The target, a bacterial putative restriction endonuclease domain-containing protein: MHRLSPCGSLRPGCGREMGAVRDTMEFIQGAPVFAVEVRSKSNYGPAAEGAMAAKRVDYFAAGTQVVWDVDLLGADVVRVHRASDPDRPRGYRRGERAEAEPALPGWSMPVDELFP

The starting design, a 66-residue minibinder: MLKRIARIYIIKFVELAGENGRIYFYIRKDSLTIELYDENNRPPARFTVPPEDSLERIYEILDEFE

The two are predicted to dock like this:
Amino acid sequence: MHRLSPCGSLRPGCGREMGAVRDTMEFIQGAPVFAVEVRSKSNYGPAAEGAMAAKRVDYFAAGTQVVWDVDLLGADVVRVHRASDPDRPRGYRRGERAEAEPALPGWSMPVDELFP
Amino acid sequence: MLKRIARIYIIKFVELAGENGRIYFYIRKDSLTIELYDENNRPPARFTVPPEDSLERIYEILDEFE
């Protein structure tokens, strides 16, 4: 609740300076509350990690609460990044249930369901 | 509130798109919108659902496509 928006004060540029991600990611209705990103084989290595981290910064700056990094080839199949602590993801493996708190309160799904 | 629907969309999308796909969930007081982007889908597939009346209808629609 601590994103104090200038819009509450009727200042010039109200609301438009707050979400740089809007122009970069072309969000249709403001930022999604929960975003799922599925990796491709080419999205590995330090450059890829940096690009995905920068994208997460943009998501959270726009108001997204949770981003899943889905890596079907990795040990941590789902990494859950939260706006409240974006650099400390929670990883979930086969046999576990992944969650999207606080974006989908009380919700989880088995990681195994992501596999045929 | 639309927890099963999120799960079903994630499962189907990961299965169908495979790579560089994105799923966006927009939850508002009055609606849920889900957008599905894949590598080749420039306009997303988009579904907008009212919060309560649409849960059962979405489940019915998704079950028919199972």

The site combined an exposed strand edge with a hydrophobic patch. The binder's first strand made backbone hydrogen bonds to target Val33, Phe34, Val36 and Val38, while its first helix covered target Trp68, Trp107 and Met109 and formed a salt bridge with Glu113. All structures and binding effects described here, however plausible, were computed rather than measured.

Round one tested Y24H in the binder's first strand, where Tyr24 lay against target Pro32, Ala35 and Tyr59 and hydrogen-bonded to the last. Predicted binding was essentially unchanged, and the starting design remained the current lead. Histidine kept these contacts in a shifted pose, suggesting that a smaller polar ring could do the same job.

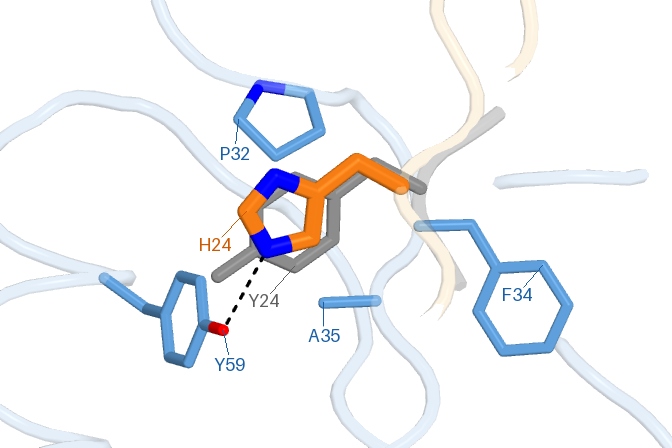
Y24H beside target Pro32, Ala35 and Tyr59, with the old side chain gray, the new one orange and target residues blue. Dashes in these pictures mark polar contacts in a single prediction; some don't hold up in repeat predictions, and the text doesn't count them.

In round two, Y26F removed the hydroxyl from a strand residue resting on target Ala31 and Pro32. The mutation was predicted to weaken binding, and no reliable pose emerged. The hydroxyl apparently mattered, although the tyrosine's contacts did not reveal why.

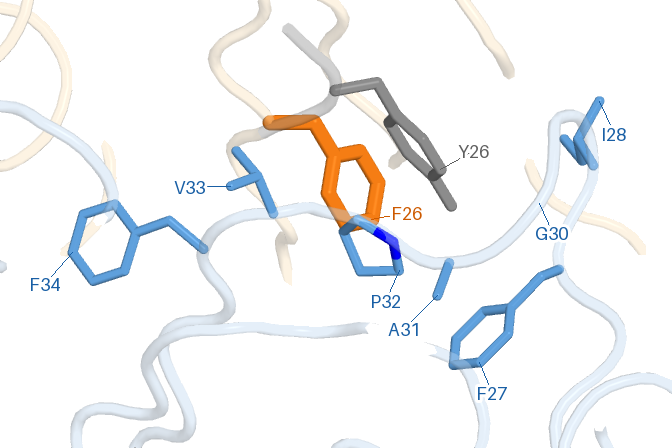
Y26F overlaid on the earlier pose, near target Ile28, Ala31 and Pro32.

Round three introduced F25L. Binder Phe25 paired its backbone with target Val33 and Phe34 and leaned against the latter. Leucine was computed to be unfavorable, leaving the binder's placement uncertain. Its branched side chain probably could not replace a broad aromatic face.

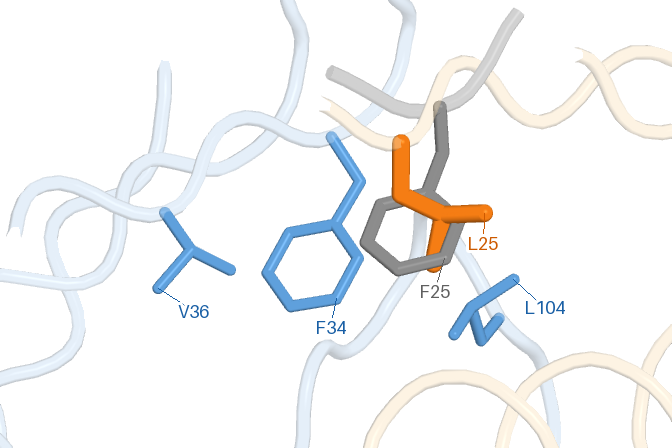
F25L overlaid on the earlier pose, near target Phe34, Val36 and Leu104.

Round four combined F25L with I10V, shortening a helix residue nestled among target Phe34, Trp68, Trp107 and Met109. The pair was predicted to destabilize the complex, and no dependable model resulted. Valine may have underfilled the patch, but F25L alone could account for the result.

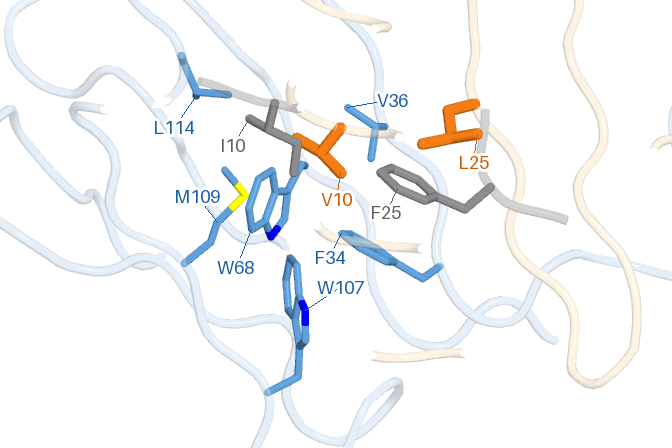
I10V and F25L with target Phe34, Trp68, Trp107 and Met109.

In round five, P50Y replaced a loop proline that had no lasting contact with the target. This was predicted to strengthen binding, and the variant became the current lead. The pose shifted, but tyrosine found no steady partner either, so direct contacts did not explain the gain.

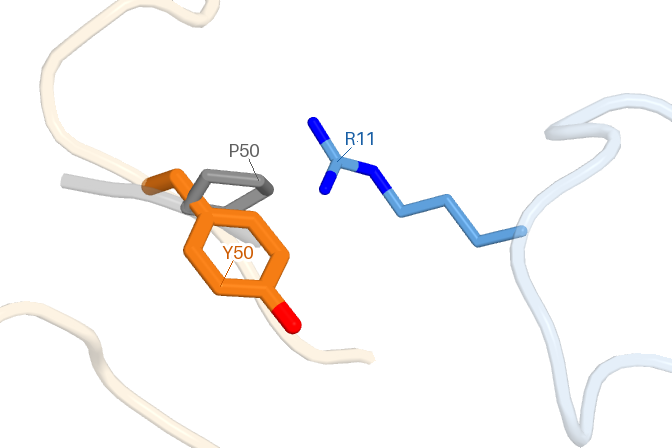
P50Y near target Arg11, with the old binder superposed on the new pose.

Round six tested Y26A, removing a ring that now spanned target Ile28, Ala31 and Pro32. The mutation was predicted to weaken binding greatly, and the binder could not be placed with confidence. A methyl group presumably covered too little of this target loop.

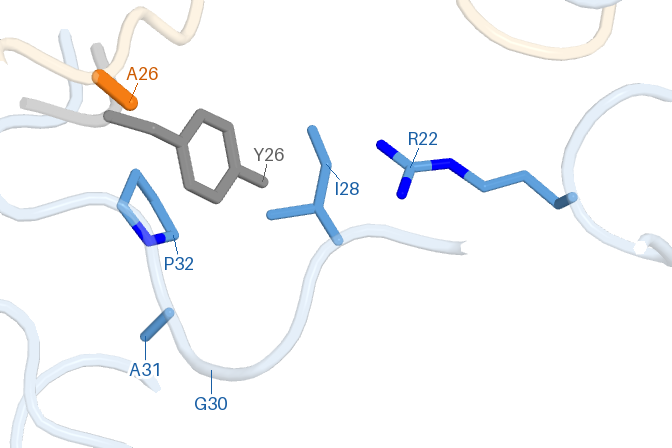
Y26A overlaid on the earlier pose, beside target Ile28, Ala31 and Pro32.

Round seven paired G18Q, at a loop glycine grazing target Val38, with F65R, at a second-helix position lacking steady contact. Together they were computed to be unfavorable. Gln18 reached target Leu72, while binder Arg46 left target Ile28. Lost loop flexibility or poorer helix packing could have been responsible.

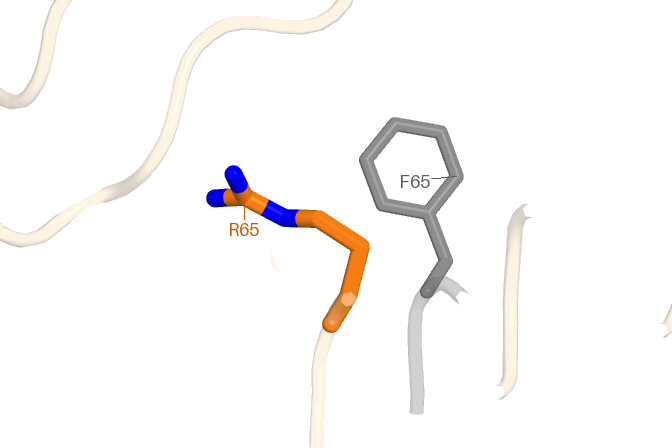
F65R, with the old binder superposed on the new pose and no target residue close enough to draw.

Round eight brought E19R, E35Q and Y50W. Binder Glu19 rested on target Ser40, Glu35 in the second strand brushed target Ile28, and Tyr50 had no regular partner. The set was computed to be neutral and was not kept. Arg19 moved onto target Leu72 and Gln35 settled against Ile28. New packing on target Val38 and Met18 may have been offset by lost contact with target Leu114.

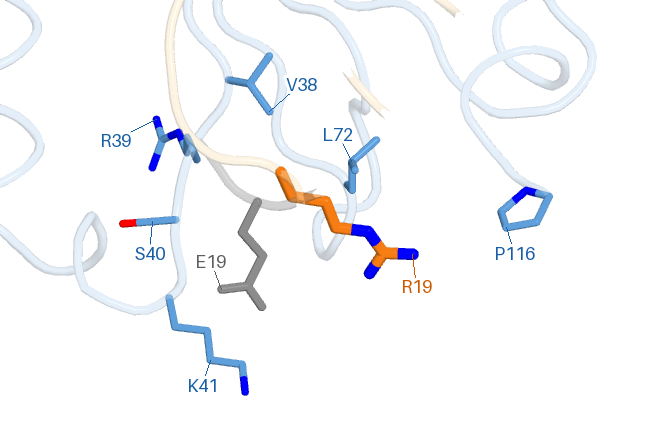
E19R with target Val38, Ser40 and Leu72.

In round nine, E35K reversed the charge beside target Ile28, and E66D shortened the binder's unengaged terminal residue. Predicted stability hardly moved, so the current lead stood. Neither new residue held a contact, and binder Arg46 slipped off Ile28, suggesting that these peripheral contacts contributed little.

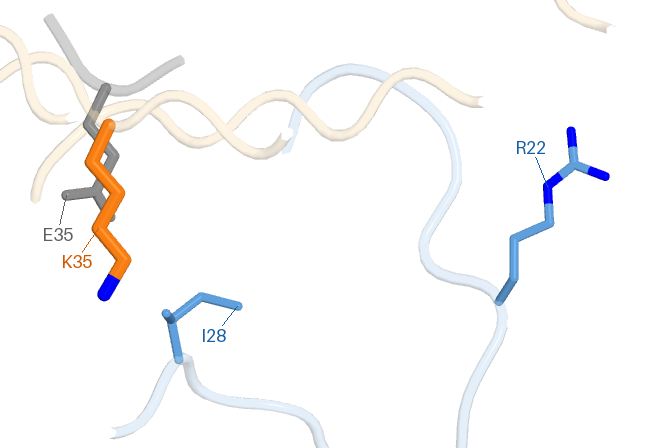
E35K near target Arg22 and Ile28.

Round ten joined R7H with Y26M. Binder Arg7 lay across target Trp107 and Met109 and formed the salt bridge to Glu113, though near the like charge of target Arg97; Tyr26 covered the target's Pro32 loop. The pair was predicted to destabilize the complex and gave no trustworthy pose. Losing either the ion pair or the aromatic ring might have sufficed.

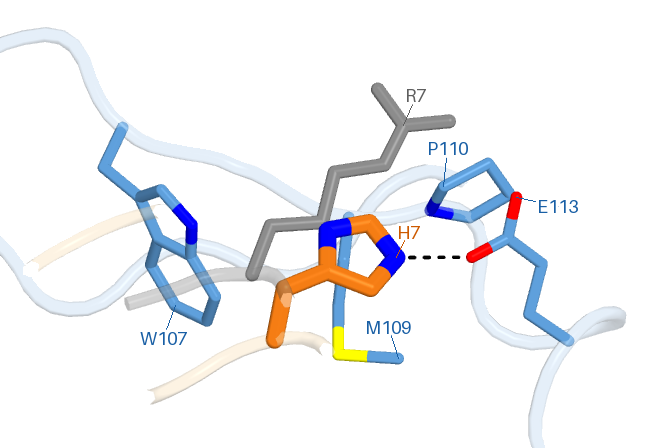
R7H with target Trp107, Met109 and Glu113.

Round eleven made two loop mutations, N20G and P43E. Asn20 shared a backbone hydrogen bond with target Val38, whereas Pro43 had no persistent contact. The combination was computed to be favorable and became the current lead. Gly20 gave up that bond and only skimmed target Val38, Arg39 and Ser40, while Glu43 stayed unengaged. Glycine may have eased the turn into the first strand, but neither mutation was tested alone.

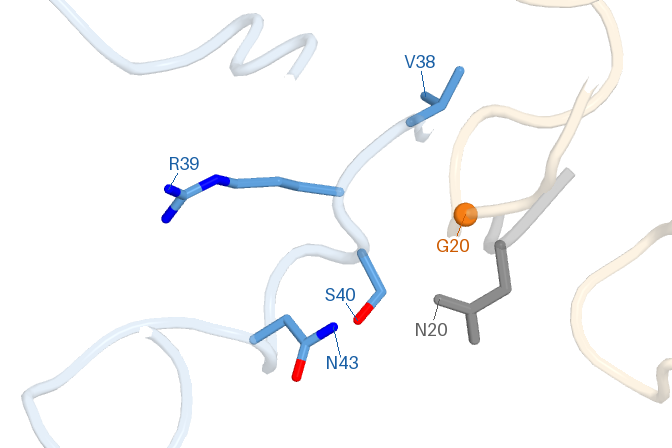
N20G beside target Val38, Arg39 and Ser40.

In round twelve, K3N altered a helix lysine that lay on target Trp107 and hydrogen-bonded to the backbone of target Pro105. Binding was predicted to stay about level, and the mutation was not carried forward. Asn3 kept the packing and a backbone hydrogen bond with Trp107 but lost the Pro105 bond, which therefore seemed dispensable.

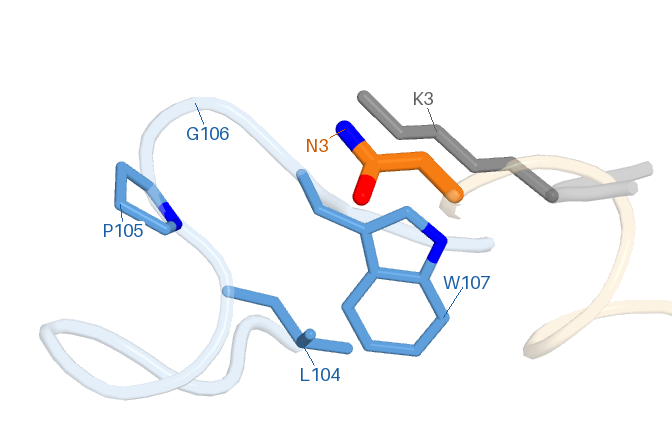
K3N with target Pro105 and Trp107.

Round thirteen combined A6V, A17V and R46D. Helix residue Ala6 just reached target Leu104 and Trp107, loop residue Ala17 had no steady partner, and Arg46 in the third strand grazed target Glu17 and Met18. The computed effect was neutral, leaving the current lead in place. Val6 fitted against target Phe34, Leu104 and Trp107, Val17 remained unengaged, and Asp46 brushed target Ile28. Binder Val14 lost target Leu114, perhaps cancelling the added packing.

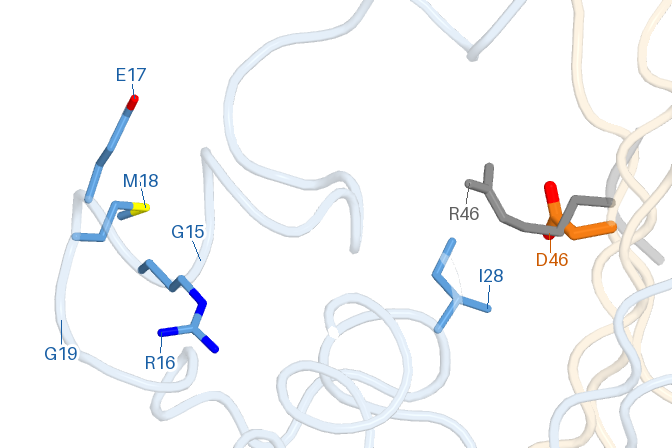
R46D near target Glu17, Met18 and Ile28.

Round fourteen introduced F25Q, Y26R and R46K, replacing the rings on target Phe34 and the Pro32 loop along with the lightly engaged arginine. These mutations were predicted to destabilize the complex severely, and no convincing arrangement was found. Flexible polar side chains probably suited this nonpolar surface poorly, though the three effects were not separated.

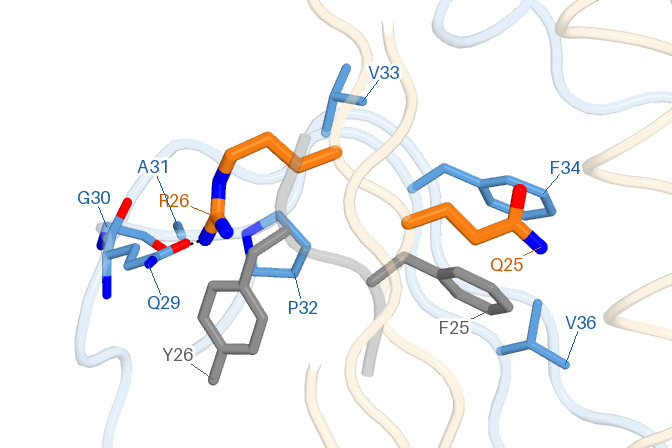
Y26R and F25Q with target Ala31, Pro32, Val33 and Phe34.

Round fifteen brought together A6V, Y24H and S31T. Ala6 skimmed target Leu104 and Trp107, Tyr24 touched target Pro32, Ala35 and Tyr59, and loop residue Ser31 had no stable contact. The trio was predicted to strengthen binding greatly and became the current lead. Val6 now packed against Leu104 and Trp107, His24 kept Pro32 and the Tyr59 hydrogen bond but released Ala35, and Thr31 stayed free. In the shifted pose, binder Phe65 met target Leu4. Fuller hydrophobic packing may have helped, but no single mutation could be credited, since Y24H alone and A6V in other company had appeared neutral.

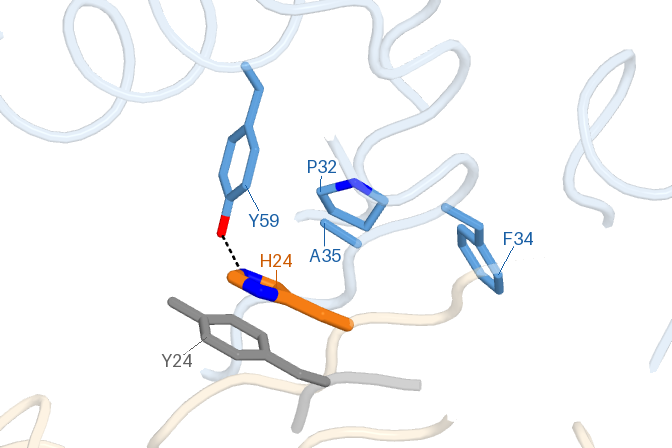
Y24H with target Pro32, Phe34, Ala35 and Tyr59.

Round sixteen tested F25Y, L36F and E66Y. Phe25 lay on target Phe34, while strand residue Leu36 and terminal Glu66 lightly touched target Leu4 and His2, respectively. The set was computed to be unfavorable. Tyr25 preserved the backbone pairing and packing, but Phe36 and Tyr66 held no contact. The cost could have come from a hydroxyl in nonpolar surroundings or from either peripheral change.

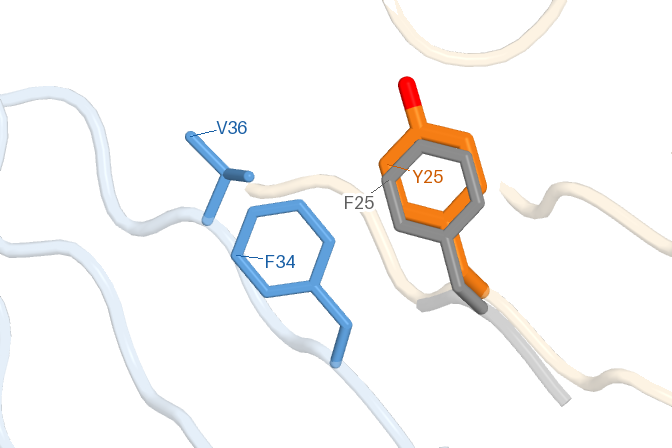
F25Y beside target Phe34 and Val36.

Round seventeen made E43K, Y50R and E64V. Tyr50 grazed target Ala20, while loop residue Glu43 and helix residue Glu64 had no regular partners. The mutations were predicted to weaken binding sharply. None of the new residues engaged the target steadily, and binder Phe65 lost target Leu4 as the pose moved. The marked shift toward positive charge may have contributed, but the contacts explained little.

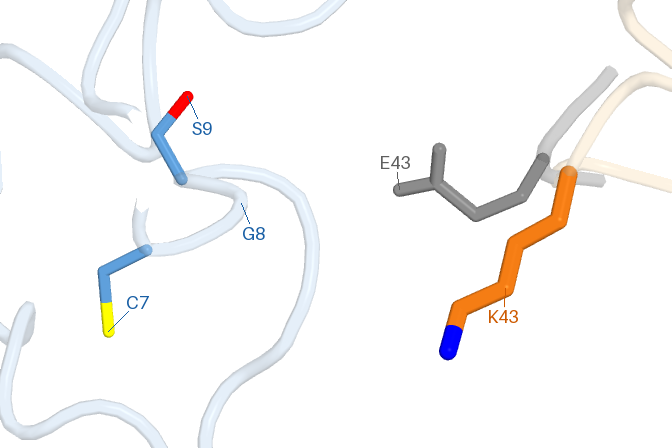
E43K near target Cys7, Gly8 and Ser9.

The best design overall came from round fifteen and carried A6V, N20G, Y24H, S31T, P43E and P50Y. It was predicted to bind far more strongly than the starting design, through a confidently modelled interface.

Its sequence was: MLKRIVRIYIIKFVELAGEGGRIHFYIRKDTLTIELYDENNREPARFTVYPEDSLERIYEILDEFE

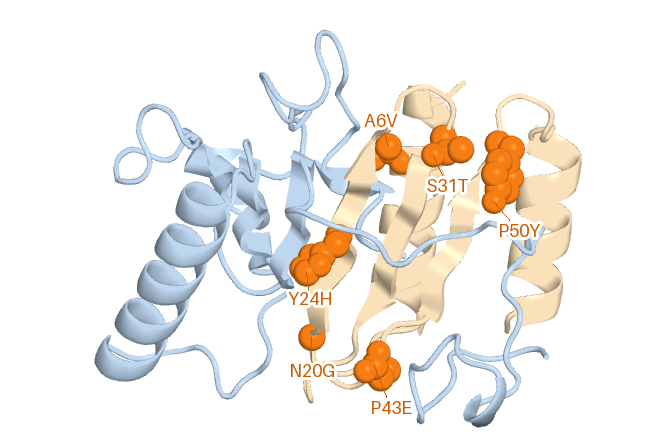
The whole final complex, with the target pale blue, the binder pale orange and side chains differing from the start as orange spheres.

For this target, the predictions favored a binder strand paired along target Val33 to Val38, with rings at three consecutive positions. Binder position 24 accepted tyrosine or histidine, both able to hydrogen-bond to target Tyr59. Position 25 did best with phenylalanine against target Phe34, and position 26 with tyrosine over target Ile28, Ala31 and Pro32. Alongside, the favored helix laid nonpolar Val6, Ile10, Ile11 and Val14 over the patch around target Trp107 and Met109, and kept Arg7 opposite target Glu113.

The predictions argued against leucine at binder position 25 and against replacing Tyr26, even with phenylalanine. Less directly, they disfavored polar substitutes for those rings and a heavy addition of positive charge at the periphery. They favored Tyr50, and Gly20 together with Glu43, despite scant contact, so loop positions outside the interface deserved attention too.